Nanobody variants against a Hyphomicrobiales antibiotic biosynthesis monooxygenase

A methionine on a strand stands out in a site otherwise built from helices and loops, where hydrophobic side chains lie among charged ones. The site belongs to an antibiotic biosynthesis monooxygenase from Hyphomicrobiales, the target for this ranked series of variants of a 117-residue nanobody. Nothing is measured in a lab: every structure and every outcome comes from a prediction.

Target sequence, possibly a single domain of the protein: MIVSLIATLMAHPETREELFRLLVDQVGPTRAEHGCIDYNLHIDASDPCVFVFYENWESQADLDAHMKMPHLEPLLSQIDRLLAKPIEMWRLQPAELAATG

Starting binder: EVQLVESGGGLVQPGGSLTLSCAASGFTFSDYVMAWYRQAPGKKRELVAYIFVIGFTQYMKSVKGRFTISRDNAKNSVYLQMNSLRAEDTAVYYCAADRLVMPPKYWGQGTLVTVSS

The two are predicted to dock like this:
Amino acid sequence: MIVSLIATLMAHPETREELFRLLVDQVGPTRAEHGCIDYNLHIDASDPCVFVFYENWESQADLDAHMKMPHLEPLLSQIDRLLAKPIEMWRLQPAELAATG
Amino acid sequence: EVQLVESGGGLVQPGGSLTLSCAASGFTFSDYVMAWYRQAPGKKRELVAYIFVIGFTQYMKSVKGRFTISRDNAKNSVYLQMNSLRAEDTAVYYCAADRLVMPPKYWGQGTLVTVSS
Repeated sequence: MIVSLIATLMAHPETREELFRLLVDQVGPTRAEHGCIDYNLHIDASDPCVFVFYENWESQADLDAHMKMPHLEPLLSQIDRLLAKPIEMWRLQPAELAATG
Repeated sequence: EVQLVESGGGLVQPGGSLTLSCAASGFTFSDYVMAWYRQAPGKKRELVAYIFVIGFTQYMKSVKGRFTISRDNAKNSVYLQMNSLRAEDTAVYYCAADRLVMPPKYWGQGTLVTVSS
């Protein structure tokens, strides 16, 4: 079952560029992981310190494995200093839309 | 059945220390992000600290340098070492768990910490 999530990271103004570089560096290695369907980095259109990943994974096991990958270490080892507030994550499921006539 | 059971709360003087413990069961503990939240009288529940599955941590600003979250996967337990306690740390402290950082799916019943002369 596909796992969909949004992860939001807010930098301090003084850490914004460092966080951005670390986030960009995650994209290639993560997209190469088994089970990664989508791993898309966005910047909030109004607040340049706010970054958003939209992610789709083939299974929960694939996402669990991702959370343990060594390439996350440069980001996660510094995440307390880099973020203005703790990371926010939302697990998503498709909303069932009623058919329209 | 998922259970999170906190212990270690009590009355302590300002500047003192306490260690909170949370015993977890009913899920594969090593796959879960663990957290401590607290709720002071008349206030909303707030995040205190997270510990990721691979052991990295995040803290709210007011507790950085004073509190340490840790986990022991062999004992299915998460801990909060609270040092240099202040009156504003008085709250019910909750253990929480989820495979994602927020919002937590599972919650304990809470343990009261009172910091008072």

Numbering runs sequentially along each chain and follows no antibody scheme. Every replacement is in the binder and is made on the running best, initially the starting binder, which cannot be placed on the target with confidence.

In step 1, the F56W+V101A variant is predicted to bind less tightly than the running best. It enlarges an aromatic ring in CDR2 and trims a hydrophobic side chain in CDR3. Neither version has a reliable pose, so the loss cannot be traced to a contact or to one replacement.

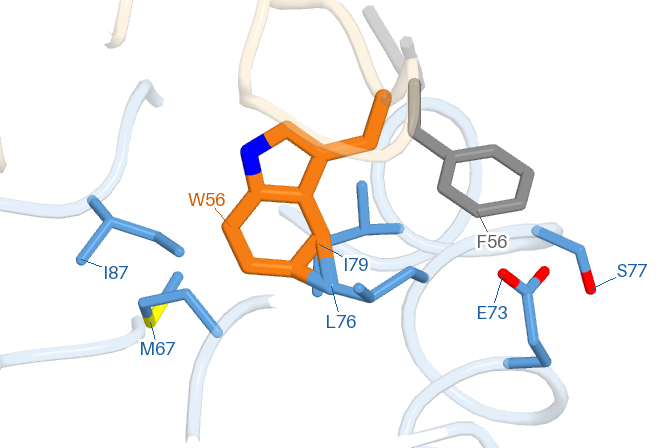
F56W near target M67, E73, L76, S77, I79 and I87, with the old side chain gray, the new one orange and target residues blue. The close-ups each come from a single predicted structure, whose polar contacts are dashed; the description keeps to bonds found in a majority of the models.

Step 2 evaluates Y59H in CDR2, and the computed call is neutral. The variant can be placed on the target, with H59 hydrogen bonding to target D80 through both backbone and side chain. These contacts bring no clear advantage, and the binder keeps Y59.

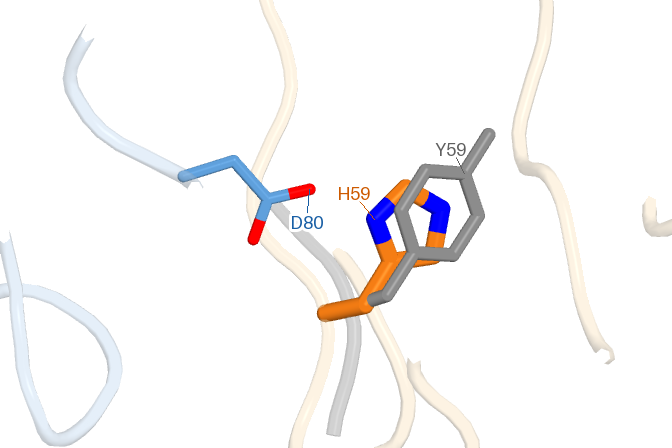
Y59H with target D80.

Applied to the running best in step 3, F52D is expected to disfavor binding. A hydrophobic ring in CDR2 becomes a small carboxylate, which is costly to bury. That may be the reason, although the pose is too uncertain before and after to tell.

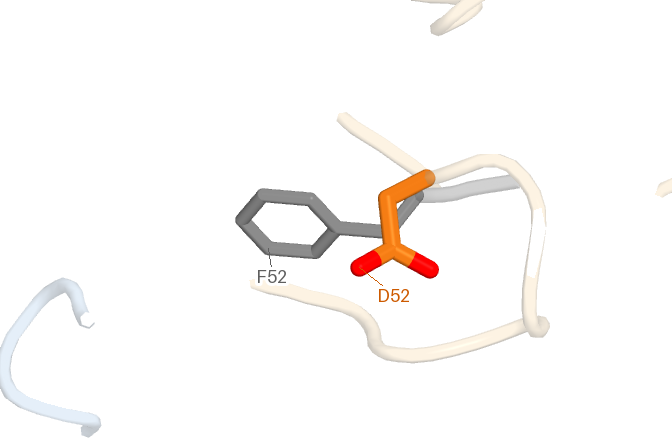
F52D, with the old binder laid onto the new pose and no target residue near enough to draw.

Step 4 gives the binder F56N+M102F, which underperforms the running best in predicted binding. CDR2 trades a ring for a short polar amide, while CDR3 trades a flexible chain for a rigid ring. There are no dependable contacts to show which matters.

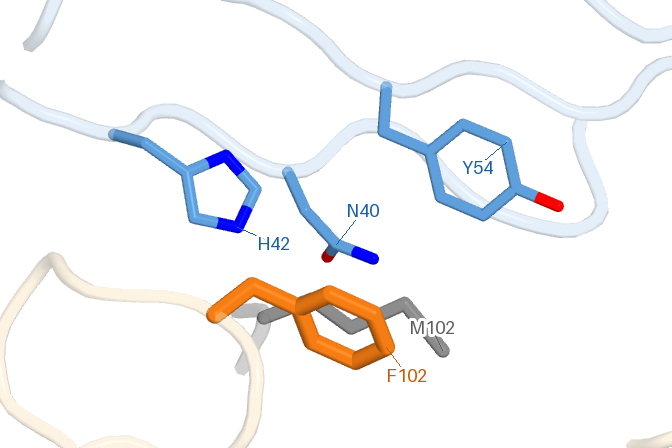
M102F near target N40, H42 and Y54, with the old binder laid onto the new pose.

The R99D+L100V variant of step 5 is modelled as binding less tightly than the running best. It reverses a charge in CDR3 and shortens the neighboring hydrophobic residue. The binder's placement stays unresolved, and the two effects cannot be separated.

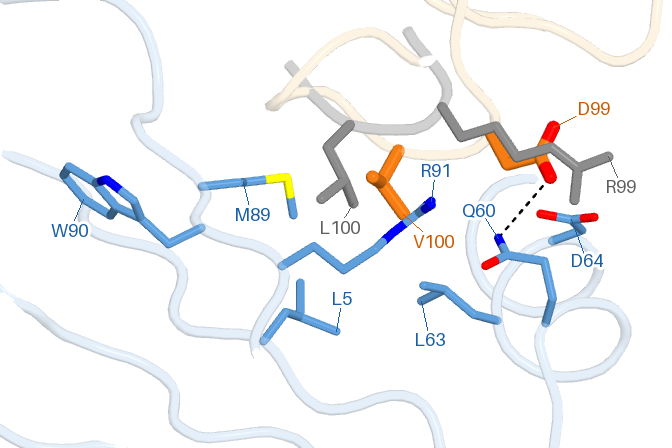
R99D+L100V among target L5, Q60, L63, D64, M89, W90 and R91.

For T57N+M102L in step 6, the computed call is unfavorable. An amide takes the place of a small hydroxyl-bearing side chain in CDR2, and branched leucine replaces methionine in CDR3. Both are modest changes, and without a trustworthy pose the decline goes unexplained.

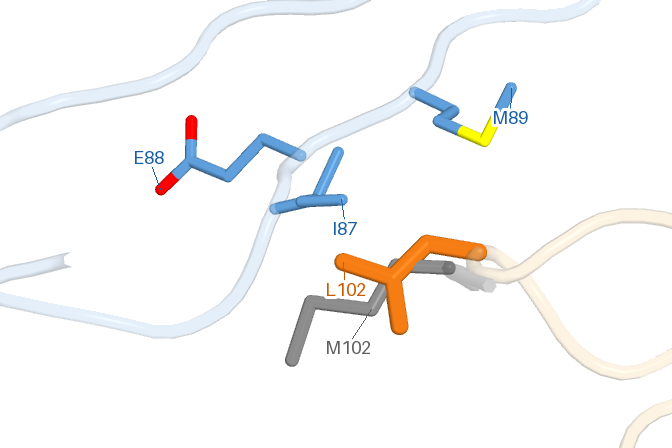
M102L beside target I87, E88 and M89.

In step 7, D31Y+Q58L is predicted to disfavor binding. CDR1 loses a negative charge and CDR2 loses an amide that can form hydrogen bonds, each to a more hydrophobic residue. The extra nonpolar surface does not settle the binder into a clear pose, and either replacement could be responsible.

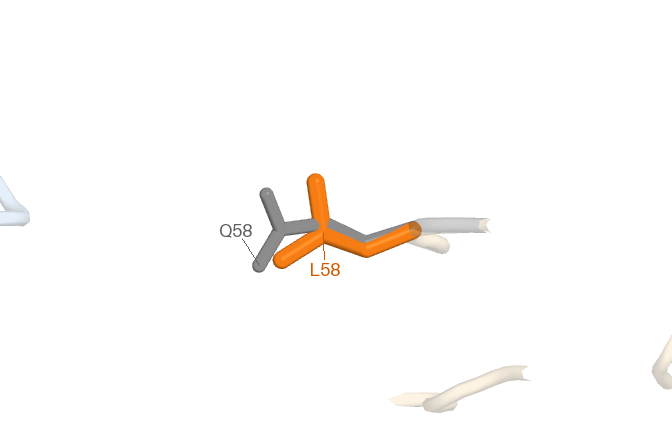
Q58L, with the old binder overlaid on the new pose and no target residue within drawing range.

Carrying R99E in step 8, the binder falls behind the running best in predicted binding. This time the CDR3 charge reversal is made alone. Contacts remain uncertain, but both variants with an acid at position 99 lose ground, which suggests that negative charge is unwelcome there.

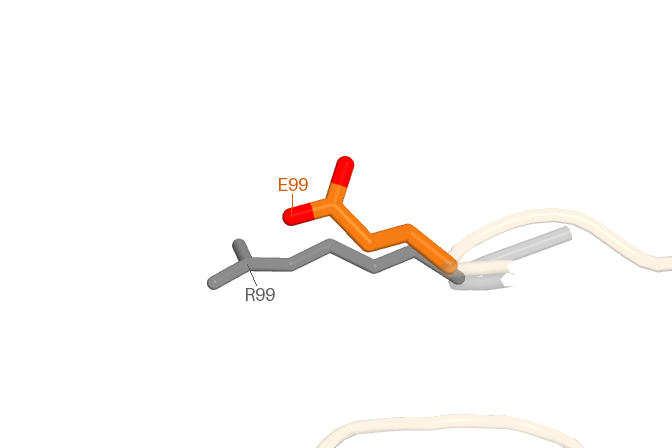
R99E, with the old binder laid onto the new pose and no target residue close enough to show.

Taken alone in step 9, F52L is expected to bind less tightly than the running best. Leucine keeps this CDR2 position hydrophobic but is smaller and has no ring. No reliable pose emerges, yet with aspartate also losing here, a reasonable inference is that the size or flat shape of phenylalanine matters.

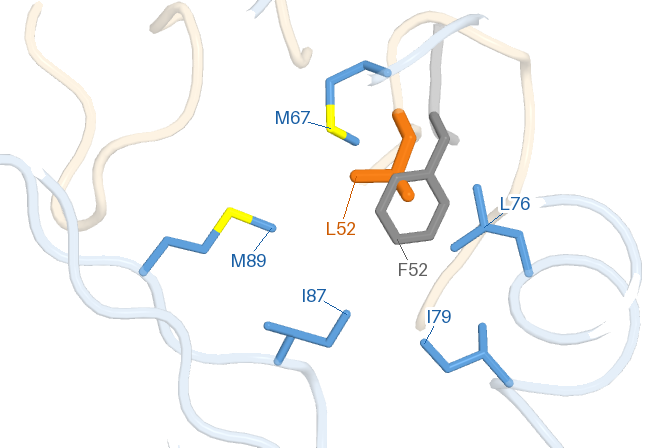
F52L among target M67, L76, I79, I87 and M89.

Step 10 evaluates R99L+V101I, and the predicted effect on binding is unfavorable. CDR3 loses a positive charge and gains a little bulk at position 101, again without a settled pose. Every variant lacking R99 has fared worse, consistent with a useful role for arginine, though V101I may contribute here.

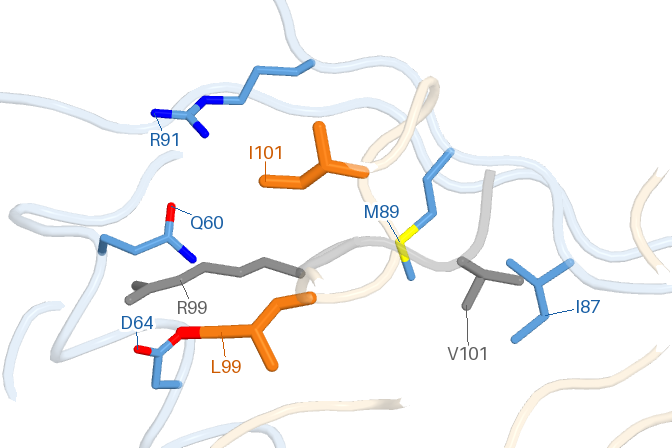
R99L+V101I with target Q60, D64, I87, M89 and R91.

Applied in step 11, F56Y+L100V is predicted to favor binding, and the variant becomes the running best. The binder now takes a definite pose. Its Y56 lies against the target's helical E73, L76 and S77 and hydrogen bonds to E73, while its V100 rests on target L63 and M89. Tyrosine plausibly suits this mixed surface by offering a ring to the leucine and a hydroxyl to the glutamate, and valine matches its nonpolar neighbors. This step alone cannot divide the credit, and both replacements carry forward.

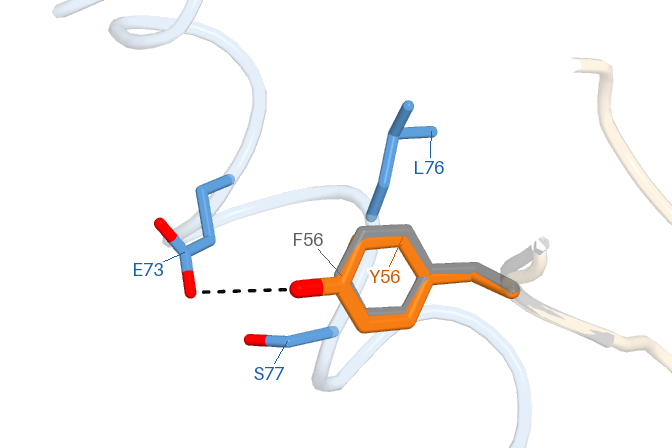
F56Y with target E73, L76 and S77.

With Y59P in step 12, the binder falls far below the running best in predicted binding. The backbone of Y59 hydrogen bonds to target D80, whereas the proline variant has no dependable pose at all. Proline lacks a backbone amide hydrogen and restricts the chain's shape, so it probably disrupts that bond. Histidine, tolerated earlier, also makes a backbone bond to D80, which fits the backbone being what counts here. Y59 stays.

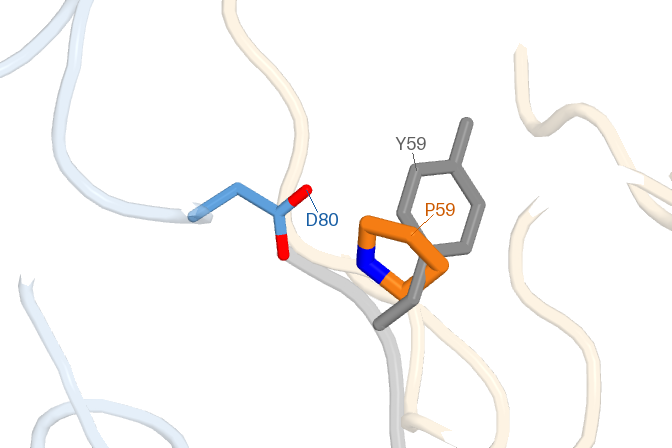
Y59P with target D80.

Taken alone in step 13, Y50L is predicted to bind far more tightly than the running best and takes its place. In CDR2, Y50 only grazes target loop residues P86 and I87, and L50 only grazes P86, so direct contacts do not account for the gain. Elsewhere, binder Q58 comes to rest against target D80. Removing the bulky ring may let this face of the binder sit more snugly.

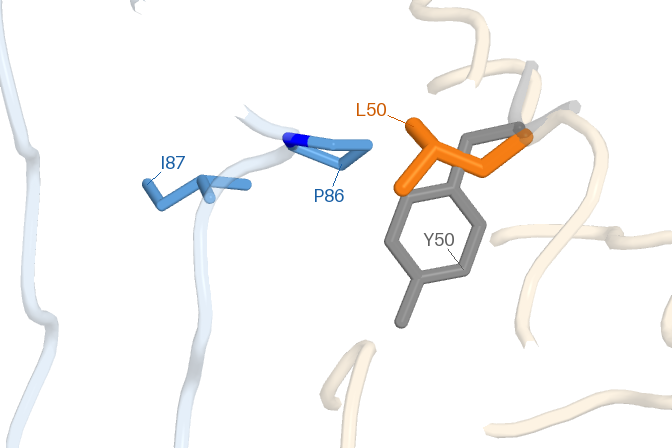
Y50L beside target P86 and I87.

Step 14 evaluates Y56F, and the computed call is unfavorable. Phenylalanine still lies against target E73, L76 and S77, but the hydrogen bond to E73 is gone. Because only the hydroxyl is removed, the result points to that bond as a contributor and suggests that F56Y supplies at least part of the gain in step 11. Y56 is retained.

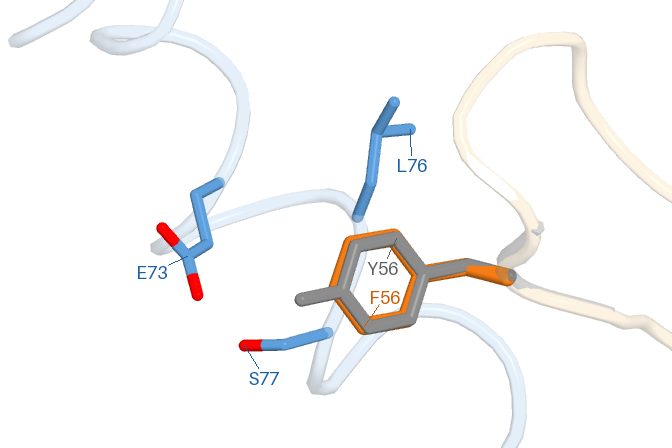
Y56F with target E73, L76 and S77.

Applied to the running best in step 15, Y56M is predicted to disfavor binding strongly and is not kept. Methionine offers neither the hydroxyl that bonds to target E73 nor the flat ring that covers the helix, and the pose becomes uncertain. The drop is larger than with phenylalanine, implying that the ring has value of its own.

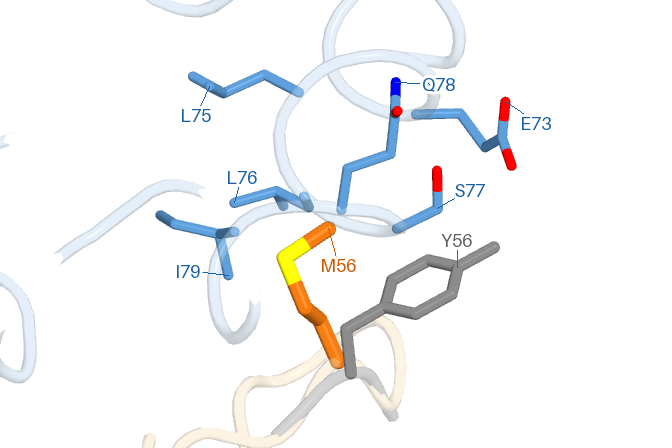
Y56M near target E73, L75, L76, S77, Q78 and I79, with the variant laid onto the earlier design's pose.

In step 16 the binder carries T57S, which outperforms the running best in predicted binding and is kept. Serine retains the hydroxyl and drops a methyl group at this CDR2 position. Both residues merely brush target I79 and D80, and binder V53 loses its packing against target K68, so the contacts leave the improvement unexplained.

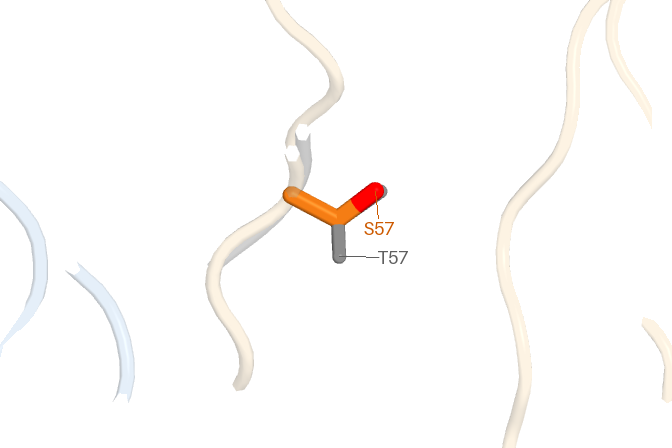
T57S, with no target residue near enough to draw.

The best design overall is the step 16 variant, which differs from the start by Y50L+F56Y+T57S+L100V. It ranks far above the starting binder in predicted binding, and its interface is modelled with confidence.

Final binder: EVQLVESGGGLVQPGGSLTLSCAASGFTFSDYVMAWYRQAPGKKRELVALIFVIGYSQYMKSVKGRFTISRDNAKNSVYLQMNSLRAEDTAVYYCAADRVVMPPKYWGQGTLVTVSS

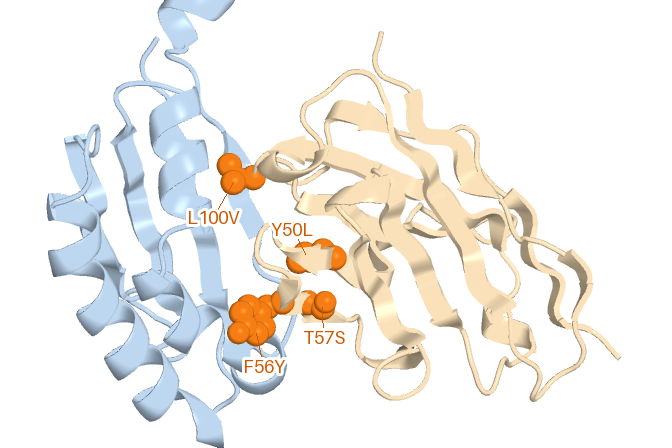
The whole final complex, with the target pale blue, the binder pale orange and the side chains that differ from the start as orange spheres.

The predictions favor a binder whose CDR2 covers the target's hydrophobic helical surface. Binder F52 sits among target M67, L76, I79 and I87, with binder V53 against M67 and binder I54 against K68 and L76. Position 56 does best with tyrosine, which both packs on the helix and hydrogen bonds to target E73. At positions 50 and 57, which hardly reach the target, the smaller leucine and serine are preferred over tyrosine and threonine.

Polar contacts surround this patch. Target D80 takes a backbone hydrogen bond from binder Y59 and a salt bridge from binder framework residue K64. Binder Q58 lies against target I79, D80 and P86 and bonds to the backbone of I87, while binder L47 also meets P86. In CDR3, R99 forms a salt bridge with target D64, a likely reason that acids and leucine fare poorly in its place. Binder V100 packs against the target's strand methionine, M89, and binder M102 pairs with it backbone to backbone. In CDR1, D31 forms a salt bridge with target K68, though it also sits near the like charge of target D64.

The predictions argue against losing the ring at binder position 52, the ring or hydroxyl at 56, or the positive charge at 99, and strongly against proline at 59. They favor aromatic side chains over the hydrophobic patch, positive ones facing target D64 and D80, and a backbone free to hydrogen bond with target D80 and M89.